# Designing a minibinder against the Holdemania UPF0122 protein

The target was UPF0122 protein DWY25_06105, from Holdemania.

Target sequence: MSDKELAQTERMNLLIDFYGTLLTEKQRTILDYYFQEDYSLSEIAELQQTSRSAVYDLLKRCEKILEDYESKLHLLRHYQVRIAQYEKLKALHIAEVDALVEVCMQTE

Starting binder sequence: SRRRRRLQRRIERLLEQAEYFYERNAGPSSRYSIISRLAYNQLRRWHARISRAIDKLLDYYGSSDRRTRRLVRRFRRLRRRLIRAFRRRGLPVF

Predicted structure:
């Protein structure tokens, strides 16, 4: 897979972690097949007894729903900012700071 | 067989994704004492998915094929890296 495809898959899996409970079971199932289980569109179509184009359309709608949630709530962006700050704080090598960062990372 | 090749390719792509995620979220660049809860859960899910897929590959076709053996070795390497990363941080392993 290309680095671009790997990055997009990482992004979608992270968005599913943040927003997946807001999706229907049907939406979650197709995202899981494609992004988590790495089934192809053709394989998902066979499993769901539908056309490849119907699978593609549903996936694109689900991706848009996840991105729309992120555009308003920014849970992934804020997580990434916090992780970057934790890395900077750990680089100070101060034991008390390290202990505080450890507590924060347990909630992430 | 076509089925075997398809499952091997799927396992390979799952490994690529898990390795990418590991390197960015738990690998050597993540020398902190804790992996985030989100990263830990993602890595456990990847391990489970790949383990199940490899079990199916071995159960259906055995281990005689060279590509199958390479995928098993690659998975065992990833698994060892995950175990080390989790133990270093006091997290449960598989």
């Amino acid at each position: 897979m290309s680095d671009k495809e790997l990055a997009q898959t990482e992004r979608m899996n992270l968005l599913i972690d943040f927003y997946g409970t807001l999706l229907t079971e049907k939406q979650r199932t197709i995202l899981d097949y494609y992004f988590q289980e790495d089934y192809s569109l053709s394989e998902i179509a066979e499993l769901q007894q539908t056309s490849r184009s119907a699978v593609y359309d549903l996936l694109k709608r689900c991706e848009k729903i996840l991105e729309d949630y992120e555009s308003k709530l920014h849970l992934l962006r804020h997580y990434q900012v916090r992780i970057a700050q934790y890395e900077k704080l750990k680089a100070l090598h101060i034991a008390e700071v390290d202990a505080l960062v450890e507590v924060c990372m347990q909630t992430e | 067989s076509r089925r075997r090749r398809r499952l091997q390719r799927r396992i390979e792509r799952l490994l690529e994704q898990a390795e990418y995620f590991y390197e960015r979220n738990a690998g050597p660049s993540s020398r902190y004492s804790i992996i985030s809860r989100l990263a830990y859960n993602q890595l456990r899910r990847w391990h489970a998915r790949i383990s199940r897929a490899i079990d199916k590959l071995l159960d259906y076709y055995g281990s005689s094929d060279r590509r199958t053996r390479r995928l098993v070795r690659r998975f065992r390497r990833l698994r060892r890296r995950l175990i080390r990363a989790f133990r270093r941080r006091g997290l449960p392993v598989f």

All structures and binding effects described here were predicted by computation, and none was measured in a laboratory.

## The binder's first two helices and the loop between them

Step 1 made the edit p.Leu14Phe in the binder's first helix, where the leucine lay against target Glu37 and Asp38. Computed binding went down, and the starting design remained the current lead. The phenylalanine sat against target Met1 and Leu6 instead, and the binder shifted, forming new salt bridges but losing those from its Arg6 to target Glu43 and its Arg10 to target Glu37. The ring may have been too bulky for the leucine's place.

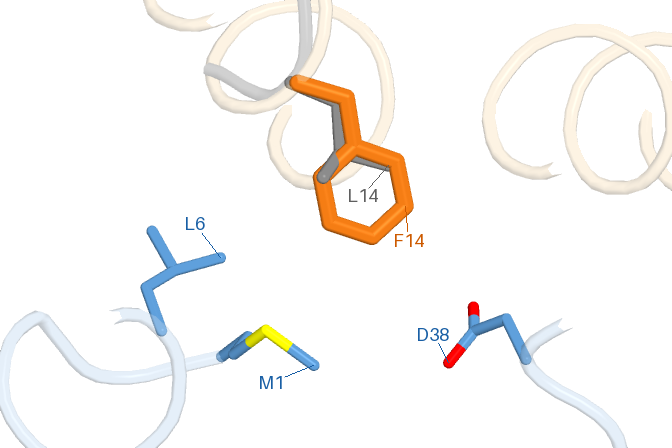
The p.Leu14Phe site near target Met1, Leu6 and Asp38, with the old binder overlaid on the new pose, the old side chain gray, the new one orange and target residues blue. Throughout, dashed lines are the polar contacts of just the one model drawn; only those that persist from model to model count as bonds in the text.

Step 2 tested p.Leu38Tyr in the second helix. This leucine nestled against target Leu14, Phe18 and Tyr79, and its backbone hydrogen-bonded to that of target Glu108. The edit was expected to reduce affinity greatly and was dropped. No reliable bound arrangement emerged, so the cause could only be inferred: this hydrophobic patch may have had no room for a larger, rigid side chain with a polar tip.

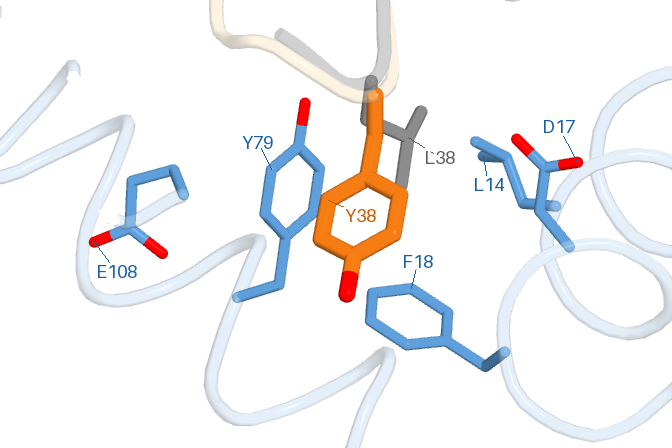
The p.Leu38Tyr site with target Leu14, Asp17, Phe18, Tyr79 and Glu108.

Step 3 combined p.Asn25His in the first helix with p.Arg31Ser and p.Tyr32Gly in the loop. Binder Asn25 had hydrogen-bonded to target Glu10, Arg31 had no stable partner, and Tyr32 had rested on target Glu87. Computed binding went up, and this design became the current lead.

The histidine kept the hydrogen bond, while the serine and glycine only grazed target Glu87. These contacts did not explain the gain. Smaller residues may have let the loop settle more easily, but no single edit could be credited.

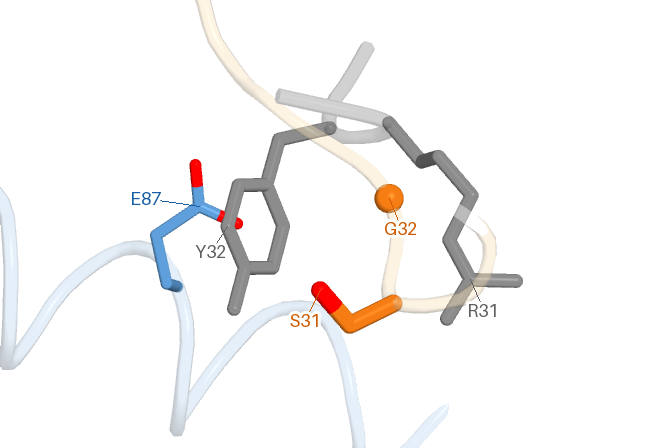
The p.Tyr32Gly and p.Arg31Ser sites near target Glu87, with the old binder overlaid on the new pose.

## Along the first helix

In step 4, p.Tyr20Arg replaced a ring that lay across target Leu6, Ala7 and Glu10. Computed binding went down sharply, and the tyrosine stayed. The variant could not be placed on the target with confidence. Although arginine can pair with glutamate, this site probably called for a broad, flat surface to cover the target's leucine and alanine, which a flexible, charged chain supplies poorly.

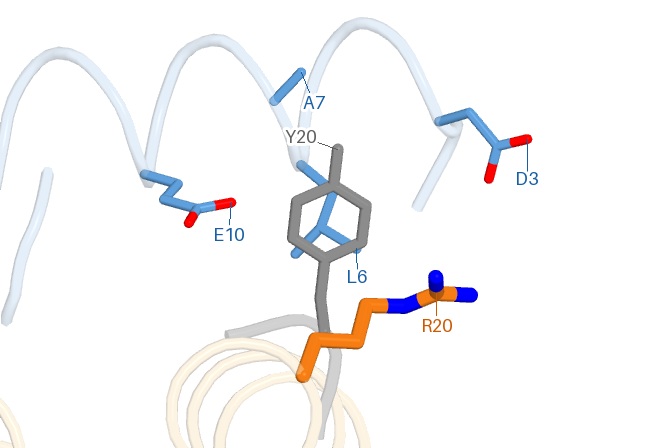
The p.Tyr20Arg site with target Asp3, Leu6, Ala7 and Glu10.

Step 5, p.Arg6Gly, removed a side chain that formed a salt bridge with target Glu43. Predicted affinity was essentially unchanged, and the edit was not kept. The glycine made no lasting contact with the target. The bridge apparently contributed little, as is common for charge pairs that water can readily compete with.

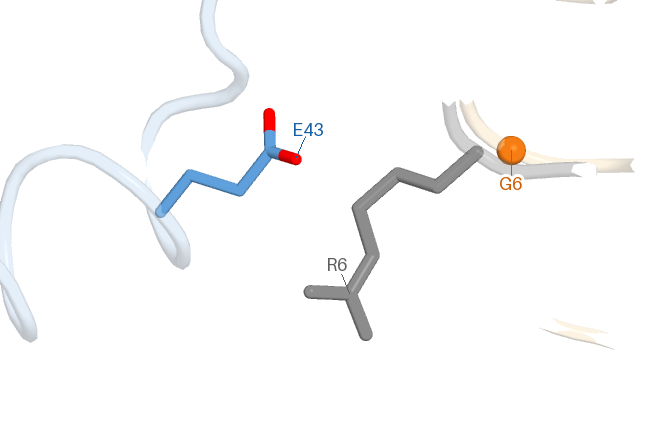
The p.Arg6Gly site with target Glu43.

Step 6 introduced p.Gln17Lys, where the glutamine had touched target Met1 and Thr9 and hydrogen-bonded to target Asp38. This edit was expected to enhance affinity and joined the current lead. The lysine kept the same packing and made a salt bridge with Asp38, while binder Gln42 came to rest on target Asn13. Lysine plausibly suited the site because its carbon chain preserved the packing while its charged end met the acid.

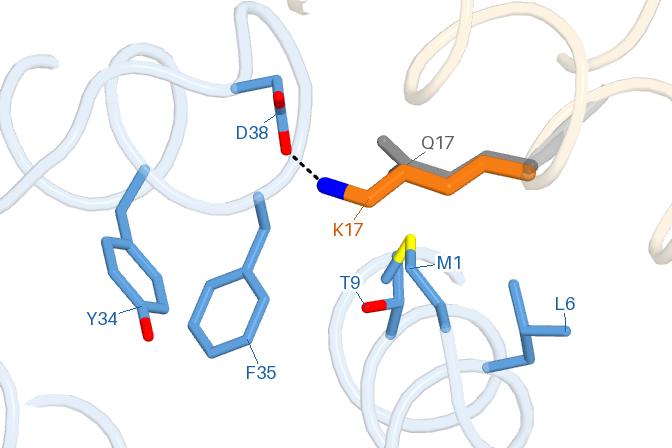
The p.Gln17Lys site with target Met1, Leu6, Thr9, Tyr34, Phe35 and Asp38.

## The loop and its flanking helices

Step 7 made the loop edit p.Ile34Val. The isoleucine had been in contact with target Tyr86, Glu87, Lys90 and Met105. Computed binding held about level, so the current lead kept isoleucine. Valine retained all of that packing except against Lys90, which gained a backbone hydrogen bond with binder Ser33; binder Leu38 also lost touch with target Leu14. A slightly smaller branched side chain seemed adequate here.

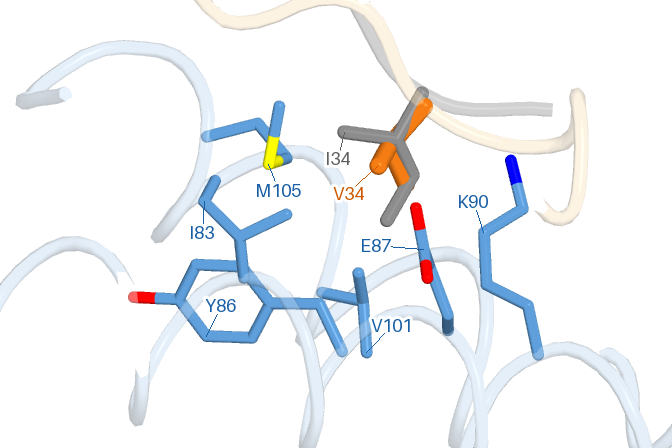
The p.Ile34Val site with target Ile83, Tyr86, Glu87, Lys90, Val101 and Met105.

In step 8, p.Arg10Asn changed a first-helix residue that leaned on target Tyr39. Computed binding went down, and the edit was set aside. The asparagine only brushed target Glu37 and Asp38. Contacts along the second helix also changed, with binder Arg49 leaving target Gln36 and bonding to the backbone of target Glu37. Asparagine probably lacked the reach to cover the tyrosine, and it brought no positive charge to this acidic stretch.

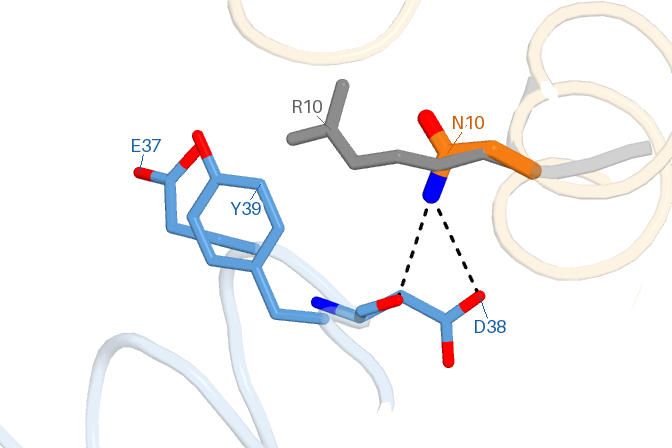
The p.Arg10Asn site with target Glu37, Asp38 and Tyr39.

Step 9 joined p.Arg24Lys in the first helix to p.Arg37Asn and p.Ala39Trp in the second. Binder Arg24 had lain against target Glu10 in a salt bridge, Arg37 had skimmed target Gln106 and Glu108, and Ala39 had just reached target Tyr79. Together the edits were expected to reduce affinity greatly, and none was kept.

The lysine preserved the salt bridge, and the asparagine hydrogen-bonded to the backbone of target Gln106. The tryptophan pressed on target Glu10 and Leu14, while binder Phe21 exchanged its contact with target Leu14 for one with Thr9. Crowding by the large indole ring was a plausible cause, although that edit was not tested alone.

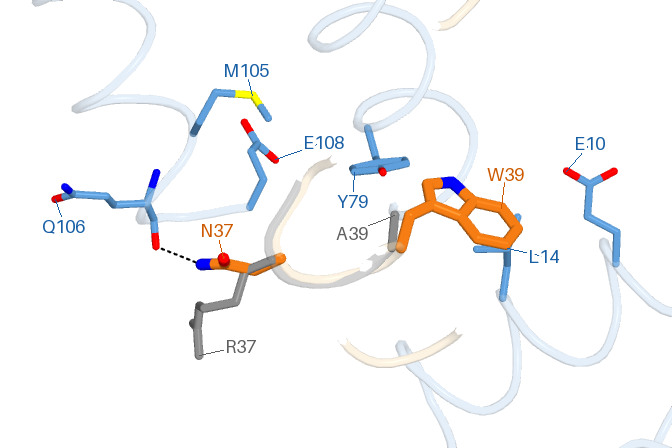
The p.Ala39Trp and p.Arg37Asn sites with target Glu10, Leu14, Tyr79, Met105, Gln106 and Glu108.

## Along the second helix

Step 10 exchanged one aromatic residue for another with p.Trp46Tyr. The tryptophan had rested against target Gln36. Computed binding went up, making this variant the current lead. The tyrosine hydrogen-bonded to target Asn13, and binder Gln42 left target Asn13 and Asp17 to bond with target Gln36. A smaller ring bearing a hydroxyl may have fitted this polar surface better, though the new bond could not be separated from the rearrangement beside it.

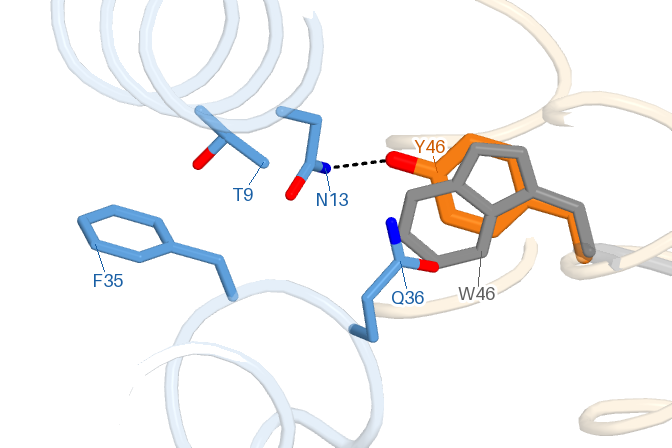
The p.Trp46Tyr site with target Thr9, Asn13, Phe35 and Gln36.

Step 11 tried p.Arg52Tyr, at a residue in only glancing contact with target Glu37. Expected affinity hardly moved, and the arginine was retained. The tyrosine found no consistent partner, although elsewhere binder Leu14 gained contact with target Glu37. Position 52 probably lay too near the edge of the interface to matter much.

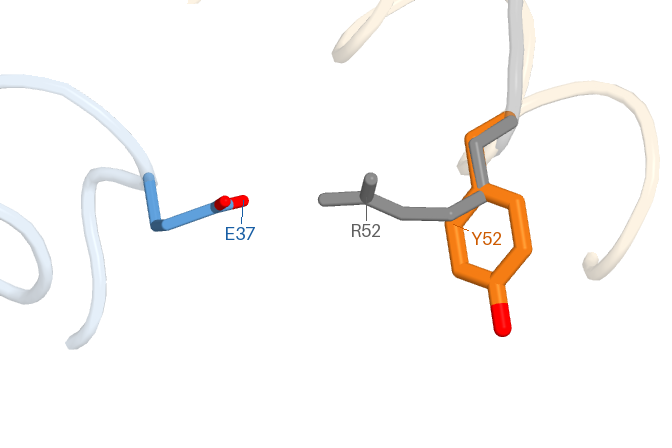
The p.Arg52Tyr site with target Glu37.

## Nonpolar patches and charge pairs

Step 12 brought together p.Tyr20Phe, p.Phe21Val and p.Leu38Ala. In the binder's first helix, Tyr20 had covered target Leu6, Ala7 and Glu10, and Phe21 had covered target Glu10 and Leu14. In its second, Leu38 had sat against target Leu14, Asp17 and Phe18. Computed binding went down steeply, and the current lead stood.

Phenylalanine at position 20 kept the tyrosine's contacts, but the valine and alanine scarcely reached the target, and binder Gln42 lost its bond to target Gln36. Lost hydrophobic packing around target Leu14 was the likeliest explanation, with each edit's share unknown.

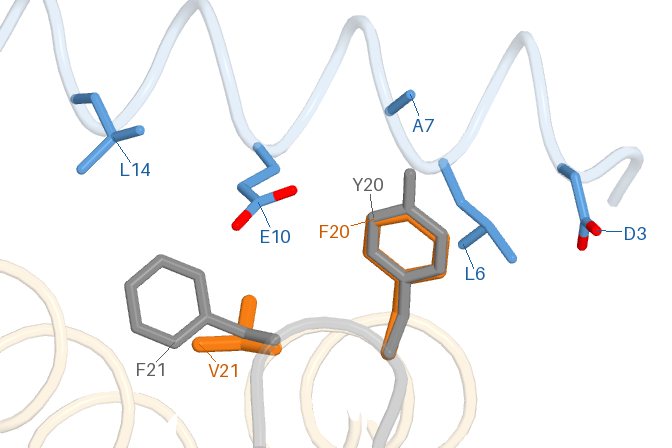
The p.Tyr20Phe and p.Phe21Val sites with target Asp3, Leu6, Ala7, Glu10 and Leu14.

Step 13 combined p.Lys17Gln, p.Ile34Val and the second-helix edit p.Arg49Ile. The lysine had touched target Met1, Leu6 and Thr9 and paired with Asp38. The isoleucine had lain against target Tyr86, Glu87, Lys90 and Met105, with a backbone hydrogen bond to Glu87. The arginine had formed salt bridges with target Asp32 and Glu37 while resting on Gln36 and Glu37. Computed binding stayed much the same, and the edits were not carried forward.

The glutamine still met target Met1 and Thr9 and hydrogen-bonded to Asp38, the valine touched target Lys90 and Met105, and the new isoleucine covered target Gln36 and Glu37. Given step 6, the contacts did not explain why giving up the salt bridges cost so little. The edits may have offset one another.

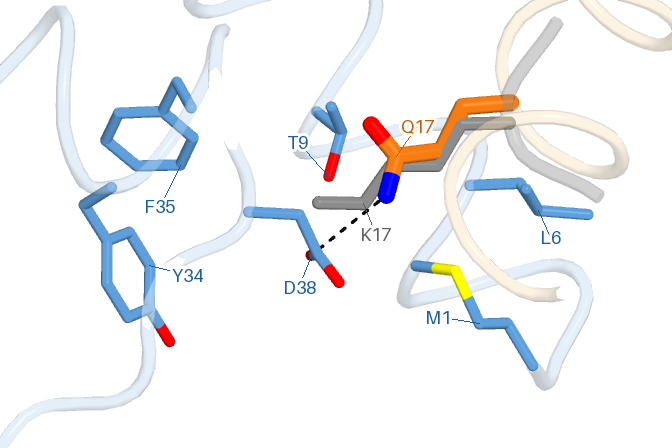
The p.Lys17Gln site with target Met1, Leu6, Thr9, Tyr34, Phe35 and Asp38.

In step 14, p.Arg13Met replaced a first-helix arginine that lay along target Met1 and Asp38 and formed salt bridges with target Glu5 and Asp38. The edit was expected to reduce affinity by a wide margin and was discarded. Methionine preserved the packing but could not pair with the acids, which suggested that charge was what mattered here. Binder Gln42 also swung from target Gln36 back to Asn13 and Asp17.

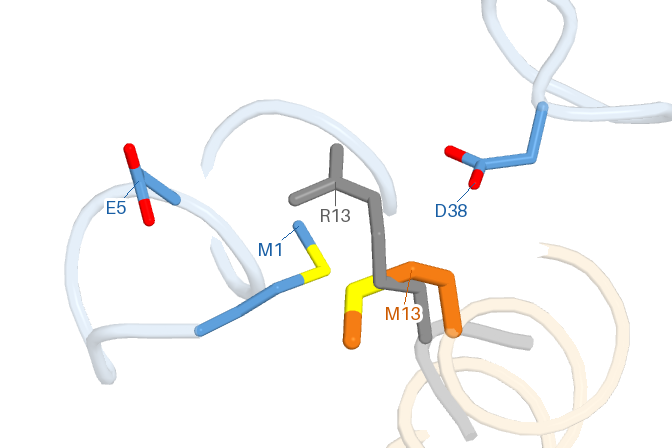
The p.Arg13Met site with target Met1, Glu5 and Asp38.

Step 15 made p.Glu16Ala one helical turn away, where the glutamate had hydrogen-bonded to the backbone of target Met1. There was no appreciable change in computed binding, and the current lead stayed as it was. The alanine lightly touched target Met1 and Leu6. Binder Lys17 gained a hydrogen bond to the backbone of target Phe35, and binder Gln42 bonded to target Asn13 and Asp17. The original bond was probably either minor or compensated.

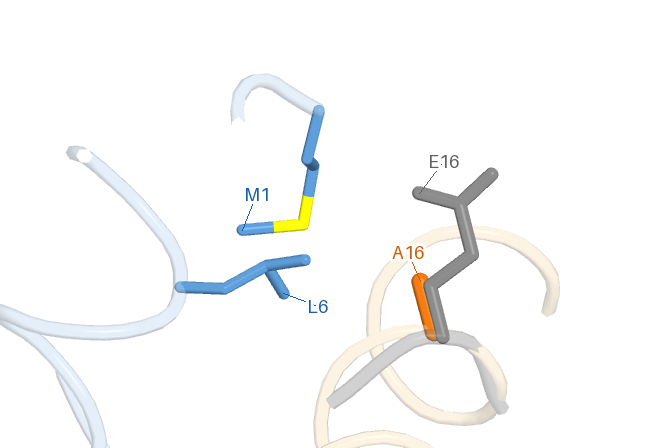
The p.Glu16Ala site with target Met1 and Leu6.

## The loop region and the face of the first helix

Step 16 placed p.Arg37Pro at the start of the second helix, where the arginine had hydrogen-bonded to the backbone of target Gln106. Predicted affinity remained about the same, and the proline was not adopted. It settled against target Met105 and Glu108, and binder Leu38 gained a backbone hydrogen bond with target Tyr79. Meanwhile binder Phe21 lost contact with target Leu14, and binder Tyr46 lost its bond to target Asn13. Proline is often tolerated at the start of a helix, and the gains and losses may have balanced.

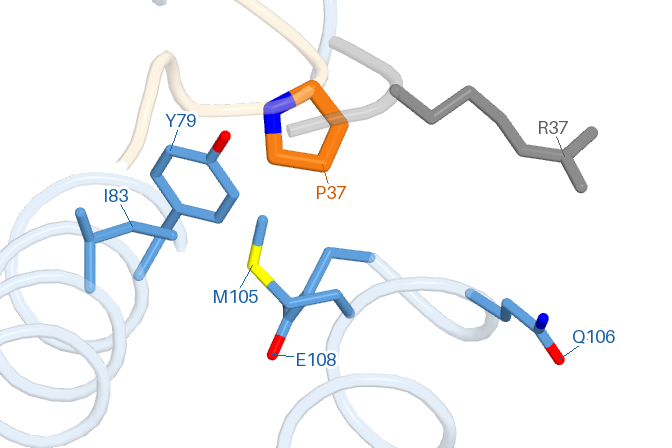
The p.Arg37Pro site with target Tyr79, Ile83, Met105, Gln106 and Glu108.

Step 17 tested p.Tyr20Val, returning to the ring that spanned target Leu6, Ala7 and Glu10. Computed binding went down a long way, so the tyrosine remained. Valine made only faint contact with target Leu6, and among other changes binder Phe21 came away from target Leu14. Together with the arginine in step 4, this suggested that neither hydrophobicity nor length was enough, and that the site favored the breadth of an aromatic ring.

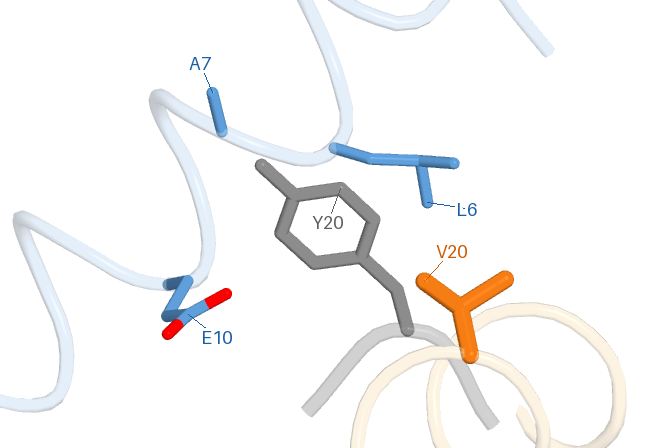
The p.Tyr20Val site with target Leu6, Ala7 and Glu10.

In step 18, p.Ser30Asp changed a loop serine that had no persistent contact with the target. The edit left computed binding roughly where it was and was not retained. The aspartate found no partner either, so its charge presumably faced solvent.

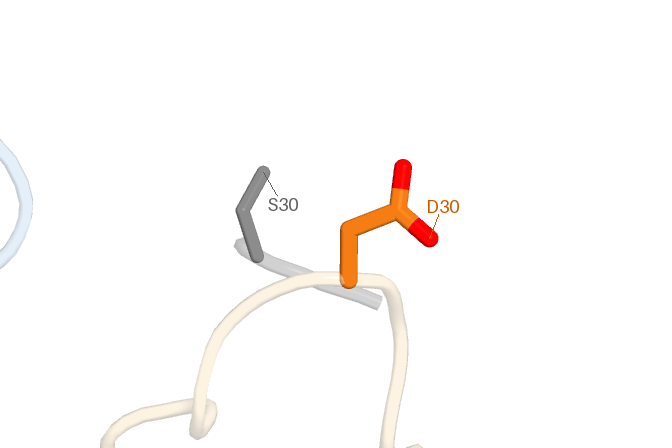
The p.Ser30Asp site, with the old binder overlaid on the new pose and no target residue near enough to draw.

Step 19 combined p.Lys17Leu, p.Tyr20Arg and p.Ile34Ala. The lysine had paired with target Asp38 and touched Met1, Leu6 and Thr9, and the tyrosine had covered target Leu6, Ala7 and Glu10. The isoleucine had met target Tyr86, Glu87, Lys90 and Met105, with its backbone bond to Glu87. This set was expected to reduce affinity severely and was rejected.

No dependable bound arrangement was found, leaving no new contacts to interpret. The arginine edit had produced a similar result alone in step 4 and might have sufficed here, so little could be learned about the other two.

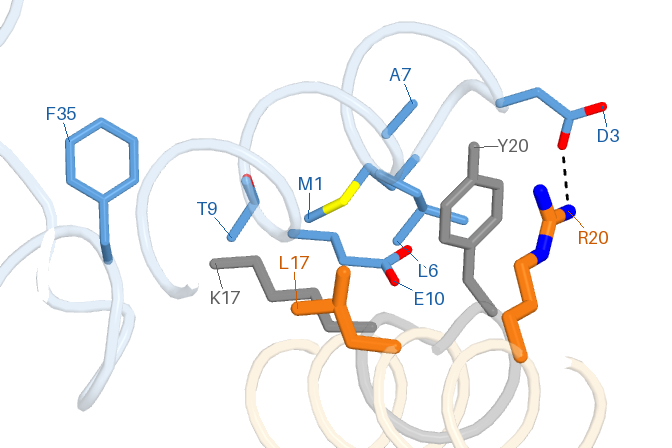
The p.Lys17Leu and p.Tyr20Arg sites with target Met1, Asp3, Leu6, Ala7, Thr9, Glu10 and Phe35.

## The whole interface

The best design overall was the one reached in step 10. It carried p.Gln17Lys, p.Asn25His, p.Arg31Ser, p.Tyr32Gly and p.Trp46Tyr. Its computed binding was far above that of the starting design, and its interface was predicted with confidence.

Final binder sequence: SRRRRRLQRRIERLLEKAEYFYERHAGPSSSGSIISRLAYNQLRRYHARISRAIDKLLDYYGSSDRRTRRLVRRFRRLRRRLIRAFRRRGLPVF

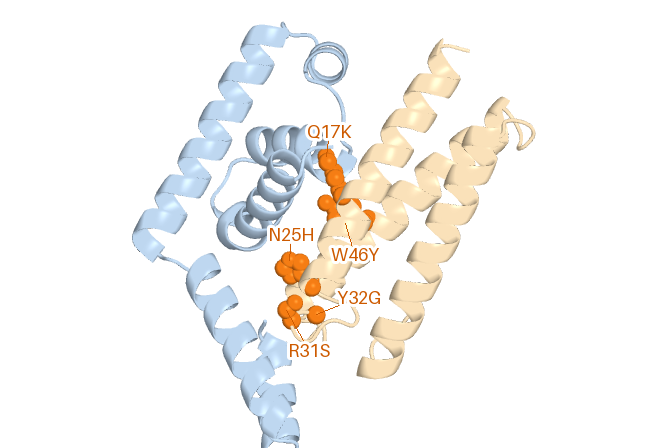
The whole final complex, with the target pale blue, the binder pale orange and the side chains that differ from the start as orange spheres.

The predictions favored well-fitted hydrophobic packing on the target surface running from Leu6 to Phe18. Binder position 20 called for an aromatic ring, with tyrosine the best supported. Phenylalanine at 21 and leucine at 38 completed the patch, though position 21 was changed only alongside other edits. In the loop, either isoleucine or valine at 34 served against target Met105.

Near the target's acidic residues, the predictions favored long, positively charged side chains, most clearly binder Arg13 at target Glu5 and Asp38, and binder Arg10 beside target Glu37 and Tyr39. Lysine was preferred to glutamine at binder position 17 when compared alone, and tyrosine to tryptophan at 46, facing target Asn13. Binder His25, Ser31 and Gly32 were supported only as a group, while positions 6, 16, 30, 37 and 52 each tolerated the single edit tried there.

The predictions argued against arginine or valine at binder position 20, against losing the arginines at 10 and 13, and against aromatic rings in place of the leucines at 14 and 38. More tentatively, they also disfavored shrinking positions 21 and 38 together or adding bulk at 39.